# A Greasy Helix in a Charged Frame: Recognizing a Helix-Turn-Helix Protein

Target, a DNA-binding helix-turn-helix protein from Monoglobus pectinilyticus: MNLIKVNIGKMLYSKRMELNLSQEQMAEKCCISVRQYIDLENSKRIPMLETFINITIACDMDIGVFIHNLIESGYEITDDKNARQEKK

Starting binder, a 94-residue minibinder: SSSSEEIAKKLIKKLKEEIEELKKLAEGKSPSDKKKAKLLVKFAPKVIEEYEDIKEKLEKDPDEDTEEAIQEALLLLLFALVLFYEFIQFLKSS

Predicted structure:
């Protein structure tokens, strides 16, 4: 299970529900194909970097918030958890 | 040699600059802030190394899984930059 894929799908689904849009309408808003959008929302693919950036802009999504949600979901960016257990 | 490779080079260069800036800014900060700076400074080189390893693998054996891995590594470079930027701004304001 790839946590980046999972969190991208969750982010897209939550935004689509907030905007009350279909997957087709979201794909149009993000300027990508419906198939590509569905794959992303279903956590099937890692988007190209430009695609990810364009999606966050089109949907008014905060990349910083995304990263912090990713970390909170268990993605290990630091060894802070291990540092507390290790001490020295 | 692709546009993806050129983007990666720019991200890595910027990230290396931010690593050095963070090290300098953290010198006069609290023990808690110094600890967070050290963790970020440890994280960023790992992301750079992972990208270089995947790039080398892609050059030897191009396939769909390796191409997806390179895109993931590019996203992680972006994430590292955003984390550094946020913390550097925090340190400058405190």
């Amino acid at each position: 299970m790839n946590l980046i894929k999972v969190n991208i799908g969750k982010m897209l689904y939550s935004k689509r529900m907030e905007l009350n849009l279909s997957q087709e309408q979201m794909a149009e808003k993000c300027c990508i194909s419906v198939r590509q959008y569905i794959d992303l929302e279903n956590s099937k693919r890692i988007p190209m970097l430009e695609t990810f950036i364009n999606i966050t802009i089109a949907c008014d999504m905060d990349i910083g918030v995304f990263i912090h949600n990713l970390i909170e979901s268990g993605y290990e960016i630091t060894d802070d958890k291990n540092a507390r257990q290790e001490k020295k | 040699s692709s546009s993806s490779e050129e983007i990666a080079k720019k991200l890595i260069k910027k990230l290396k600059e931010e690593i050095e800036e963070l090290k300098k800014l953290a010198e006069g900060k609290s023990p808690s802030d110094k600890k967070k700076a050290k963790l970020l400074v440890k994280f960023a080189p790992k992301v750079i190394e992972e990208y270089e390893d995947i790039k080398e693998k892609l050059e030897k054996d191009p396939d769909e899984d390796t191409e997806e891995a390179i895109q993931e590594a590019l996203l992680l470079l972006l994430f590292a930059l955003v984390l550094f930027y946020e913390f550097i701004q925090f340190l400058k304001s405190s």

## The target face

The site on the target combined a greasy patch with a charged, polar rim. L49, F52, I53, I63, F66, I67, L70 and I71 supplied the patch, all from helices. Around it lay I4 and K5, the loop from K44 to M48, and a second loop running through I77, T78 and D79.

The binder met this face mostly with its third helix. There L75, L78, F79, V82 and L83 covered the greasy patch, while E68 formed a salt bridge with the target's K5 and E72 hydrogen-bonded to its N2. The second helix reached the I77–D79 loop through L39, K42 and F43. The first helix made no steady contact with the target.

Everything reported here about structure and binding is a prediction; none of it was measured. Each step altered the current lead, the best-ranked design up to that point.

## The charged and polar rim

The first step combined S3V, K46R and Q71D. S3 on helix 1 and K46 on helix 2 had no steady contact with the target. Q71 on helix 3 lay against M48, and its side chain hydrogen-bonded to the backbone of L49. Together the edits improved predicted binding, and all three were carried forward. R46 now hydrogen-bonded to the backbone of T78, and the binder's E64 formed a salt bridge with the target's R45. D71 kept M48 but lost the L49 bond, V3 still touched nothing, and L78 no longer reached I53. The new polar contacts may have outweighed the losses, but the edits were not tested apart.

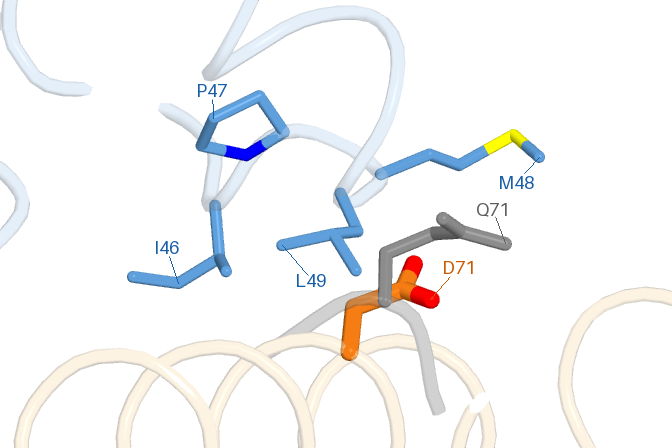
Q71D beside the target's I46, P47, M48 and L49, with the old side chain in gray, the new one in orange and the target's residues in blue. Each close-up shows one of several predicted models, with close polar atoms joined by dashes; the discussion ignores those that don't recur across predictions.

Next came K42P, E68T and L76I. K42 on helix 2 only grazed D79. On helix 3, E68 held K5 by charge and also met I46, while L76 sat against I4 and Y75. This combination was predicted to be very harmful, and the current lead stayed as it was. The model no longer placed the binder reliably, so no new contacts can be described. Threonine carries no charge to pair with K5, and proline fits poorly inside a helix; either could have contributed.

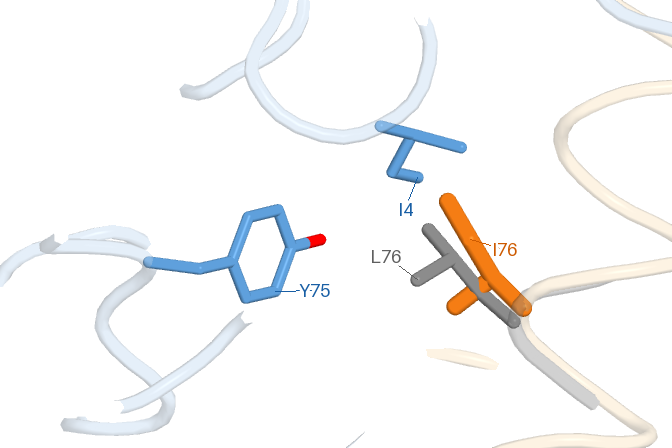
L76I near the target's I4 and Y75, laid onto the pose of the earlier design.

The third step joined R46Y, E72G and E86K. R46 held the backbone of T78. E72 hydrogen-bonded to N2 and lay against I4 and I46. E86, near the end of helix 3, hydrogen-bonded to H68 but also sat close to D62, which has the same charge. Computed binding went down sharply, and the edits were dropped. Again the binder had no dependable placement. Glycine has no side chain with which to replace the contacts of E72, a plausible part of the loss, though the blame cannot be divided among the three.

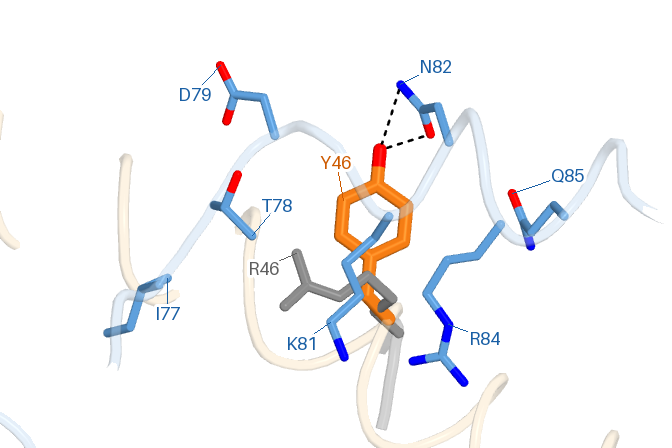
R46Y near the target's loop from I77 to D79 and the nearby K81, N82, R84 and Q85.

## The I77–T78 contact and the greasy patch

L39I was then tried alone. L39, on helix 2, rested against I77 and T78. The edit ranked far worse than the current lead and was not kept. I39 made no steady contact with the target, and the salt bridge between the binder's E64 and the target's R45 disappeared. Those losses agree with the drop, but they do not explain why so small a change in shape should cost so much.

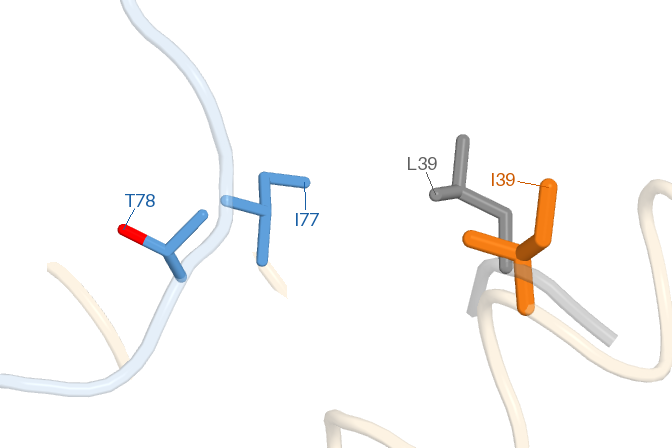
L39I beside the target's I77 and T78.

K42E, L78F and F79Q followed together. K42 grazed D79. L78 touched L49 and F52, and F79 reached I4, F52, F66, I67 and L70. The trio was predicted to destabilize the complex severely, so the lead did not change. No reliable pose remained to examine. Glutamine is polar where phenylalanine had met a greasy surface, which probably hurt, although the other two edits may have added to the damage.

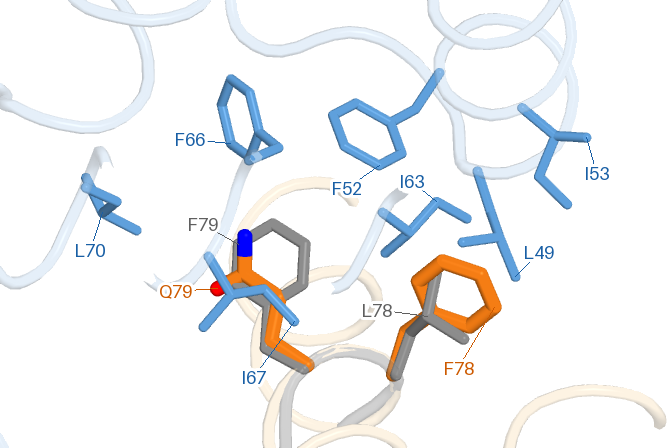
L78F and F79Q over the target's L49, F52, I53, I63, F66, I67 and L70, laid onto the pose of the earlier design.

L74Q was a single edit on helix 3, where L74 lay against L49. It ranked better and became part of the current lead. Q74 still touched L49. Elsewhere, V3 now met E50, the side chain of S4 hydrogen-bonded to the backbone of E50, and I7 reached L49. Two polar links were lost: the salt bridge from E64 to R45, and the bond from E68 to the backbone of I46. The new contacts from helix 1 may account for the gain; the contact list does not show how a change at position 74 brought them about.

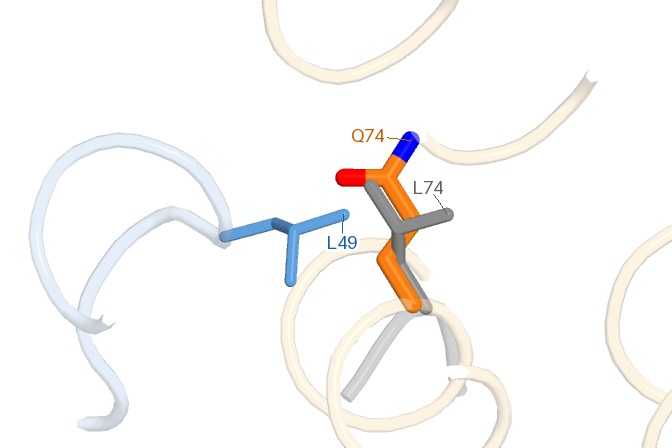
L74Q beside the target's L49.

## Helix 2 against the I77–D79 loop

E18Q, L39I and F43Y were tested together on the new lead. E18, on helix 1, touched nothing on the target. L39 lay against I77 and T78, and F43 against I77. Predicted binding was unchanged, and the set was not adopted. Q18 remained without contact, I39 only brushed I77, and Y43 kept its place on I77. Tyrosine retains the aromatic ring of phenylalanine, which may be why that contact survived.

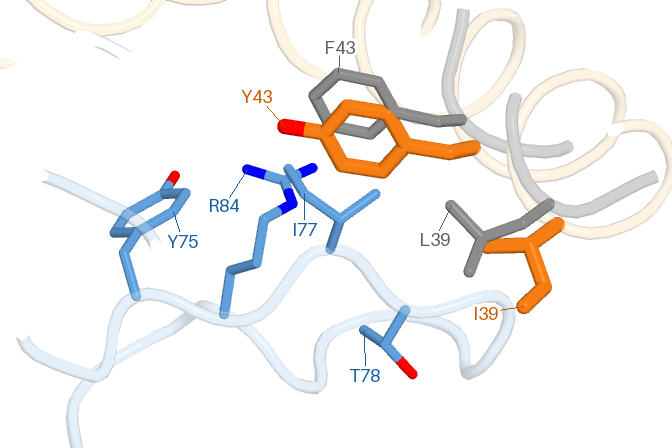
L39I and F43Y near the target's Y75, I77, T78 and R84.

F43Y was also made by itself, replacing the phenylalanine that rested on I77. It was predicted to be harmless, neither better nor worse, and the lead stood. Y43 held on to I77, and L83 on helix 3 now touched I77 as well. The added hydroxyl group appears to be tolerated here without bringing a benefit.

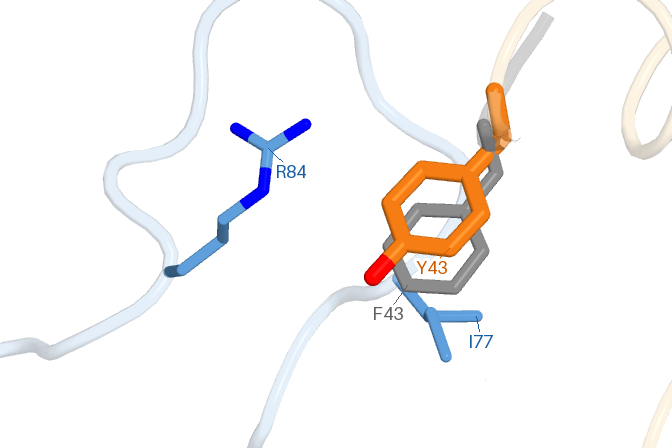
F43Y near the target's I77 and R84.

I12V, E17A and K42S changed three residues with no steady contact to the target, the first two on helix 1 and the third on helix 2. The combination left computed binding about where it was, and the lead was retained. V12 and A17 stayed clear of the target, while S42 formed a hydrogen bond with D79. One small polar contact at the rim evidently did not shift the prediction.

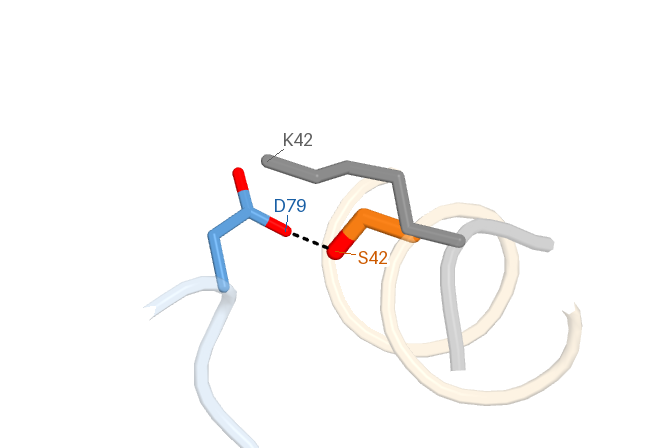
K42S near the target's D79.

L76I, L78V and E86P returned to helix 3. L76 touched I4 and Y75; L78 lay against L49, F52 and I53; E86 hydrogen-bonded to H68 and sat near the like charge of D62. The result ranked far worse, and the lead was unchanged. I76 kept I4 but lost Y75, V78 only skimmed L49, and P86 touched nothing, though L75 gained I46. Valine is smaller than leucine, which fits the thinner contact at position 78, but the three edits cannot be judged separately.

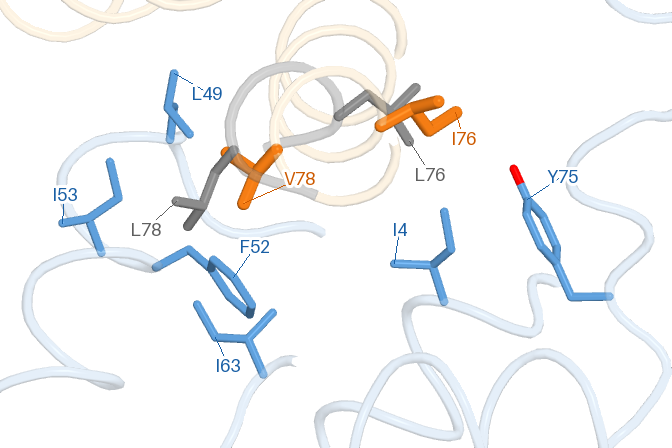
L76I and L78V near the target's I4, L49, F52, I53, I63 and Y75.

K24E, L39I and F43Y came next. K24, on helix 1, had no contact with the target, while L39 and F43 held their places against the I77–T78 loop. Predicted binding stayed level, and nothing was carried forward. E24 was still free of the target, I39 lightly touched I77, and Y43 lay against it. Reversing a charge this far from the contacts seems to matter little.

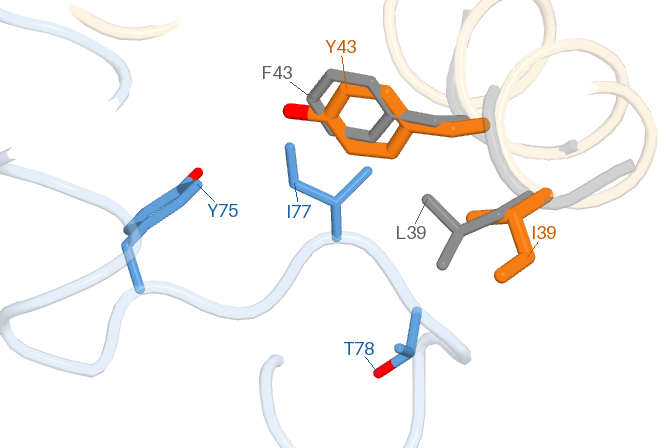
L39I and F43Y near the target's Y75, I77 and T78.

L39I was then made alone on the current lead, where L39 met I77 and T78. This time it was predicted to be harmless, with no gain to justify adopting it. I39 kept both contacts. Isoleucine is as greasy as leucine, so it can serve here; the earlier sharp loss suggests that its effect depends on the rest of the design.

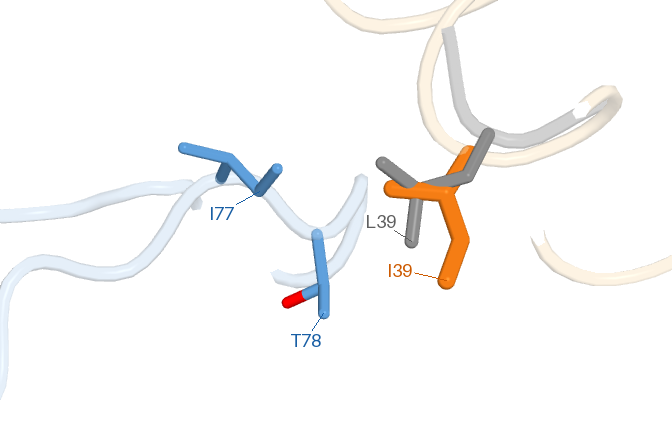
L39I beside the target's I77 and T78, in the lead that carries Q74.

K42S was also tried alone, at a position with no steady contact. It ranked level with the lead, which was kept. S42 made no steady contact either, so the hydrogen bond to D79 seen earlier did not recur. The side chain at this position seems to contribute little.

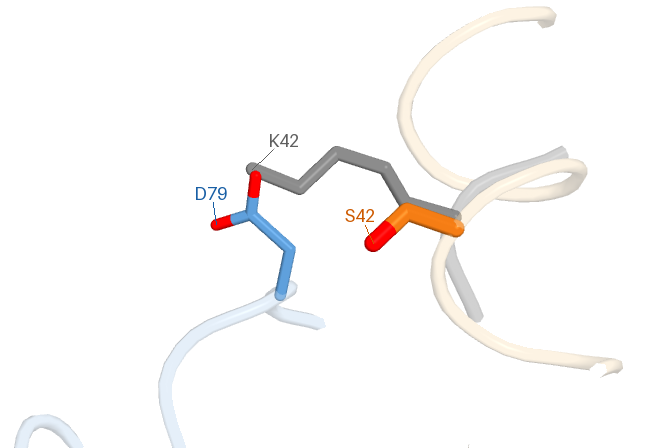
K42S near the target's D79.

## The outer surface and the far end of helix 3

S94N altered the binder's last residue, in a loop away from the target. Predicted binding was unchanged, and the edit was left out. N94 touched nothing. The model did place the binder's R46 near the target's R84, a pairing of like charges, but without any visible penalty in the ranking.

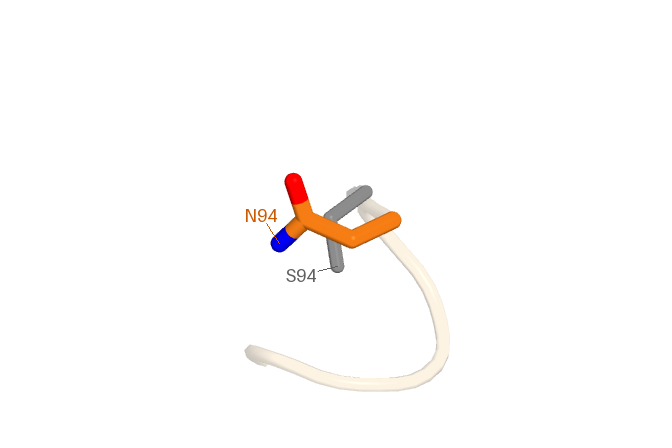
S94N at the end of the binder, with no target residue close enough to be drawn.

V3F, F43H and E86S were combined. V3 lay against E50, F43 against I77, and E86 was bonded to H68 while close to D62. The set was predicted to weaken binding, and the lead stayed in place. F3 kept E50, but H43 moved from I77 to T78, and S86 lost its contact. L83 gained I77. Histidine is more polar than phenylalanine and suits a greasy neighbor less well, a possible factor among three untested separately.

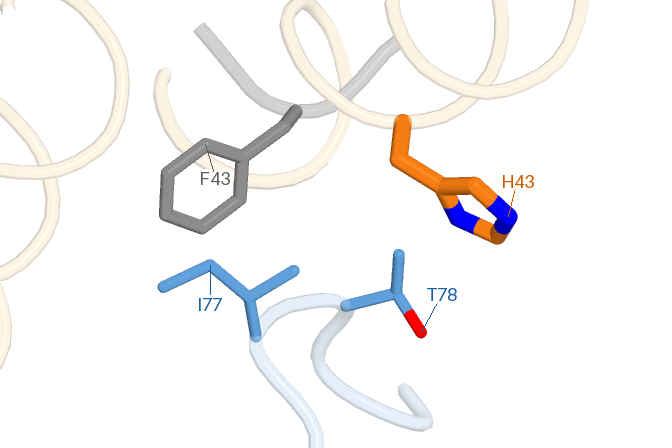
F43H near the target's I77 and T78.

D63S changed a loop residue that did not touch the target. It was predicted to be harmless, and the lead was retained. S63 made no contact either, which is consistent with the flat result.

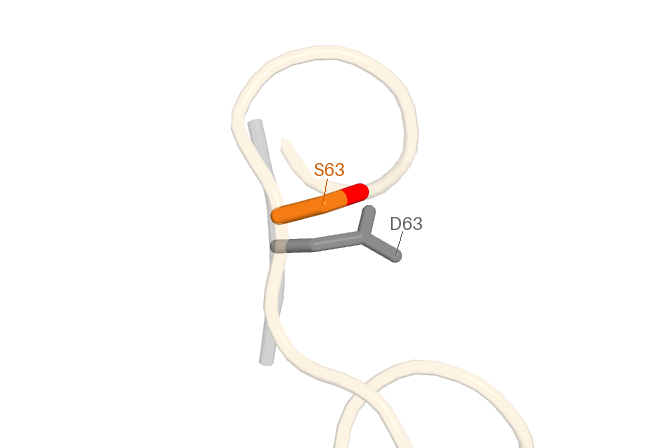
D63S in its loop, with no target residue close enough to be drawn.

L83F enlarged a helix 3 side chain that lay against I67 and I71. Alone, it reduced predicted binding, and it was rejected. F83 kept I71 but lost I67, and the hydrogen bond from the binder's E86 to H68 vanished. The bulkier ring probably fits this spot less well than leucine.

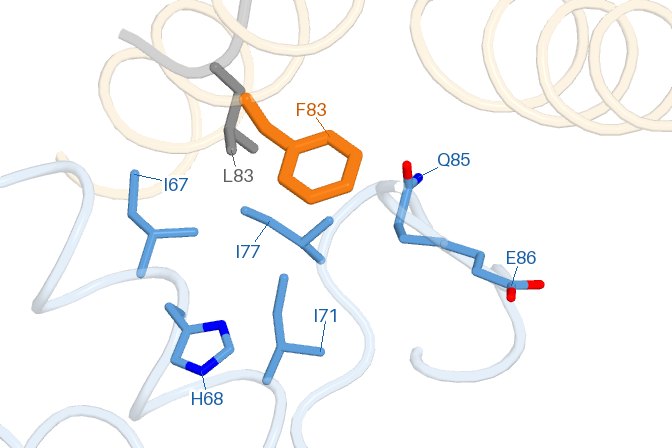
L83F near the target's I67, H68, I71, I77, Q85 and E86.

E86D shortened the acid that hydrogen-bonded to H68 and sat near D62. Computed binding went neither up nor down, and the lead stood. D86 merely grazed G64 and no longer held H68. That bond therefore seems dispensable, at least when an acid remains.

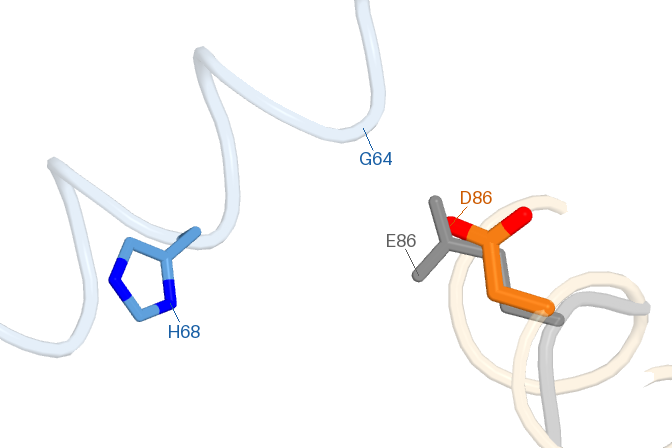
E86D near the target's G64 and H68.

## The finished complex

The best-ranked design carried S3V, K46R, Q71D and L74Q, and was predicted to bind better than the starting binder.

Final binder: SSVSEEIAKKLIKKLKEEIEELKKLAEGKSPSDKKKAKLLVKFAPRVIEEYEDIKEKLEKDPDEDTEEAIDEAQLLLLFALVLFYEFIQFLKSS

In its confidently modelled interface, helix 1 met L49, E50 and I53, R46 formed a salt bridge with D79, and helix 3 still covered the greasy patch.

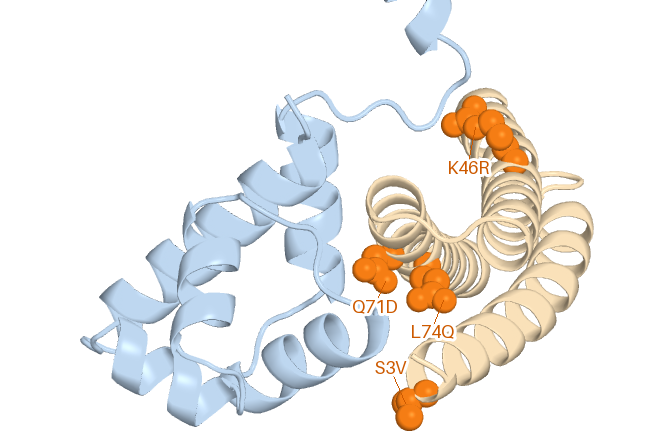
The whole final complex, with the target in pale blue, the binder in pale orange and the side chains that differ from the start as orange spheres.

## What this target wants from a binder

The predictions favor a greasy third helix. L75, L78, F79, V82 and L83 carry the center of the interface, facing L49, F52, I53, F66, I67, L70 and I71. L83 has the clearest support, since phenylalanine alone ranked worse there. Edits at 78 and 79 appeared only in combinations that failed badly, so caution there is sensible but not proven. L75 and V82 were never varied. L76, against I4 and Y75, is likewise uncertain, because isoleucine was tried only in company.

Around that center, the predictions favor acids at 68 and 72, facing K5 and N2, though their replacements were never isolated. Position 74 can be polar: glutamine kept L49 and ranked better. Aspartate at 71 and arginine at 46 belonged to a helpful set, without separate proof for either.

On helix 2, a greasy residue at 39 and an aromatic one at 43 suit I77. Tyrosine is an acceptable alternative at 43; isoleucine at 39 depended on the surrounding design. Serine at 42 was harmless, while proline and glutamate there occurred only in failed combinations. At 86, aspartate was tolerated alone, but lysine, proline and serine were seen only in sets that ranked worse.

The main things to avoid are polar replacements facing the greasy patch, extra bulk at 83, and the loss of several anchoring side chains at once. Changes at positions far from the target, such as 63 and 94, are expected to make little difference.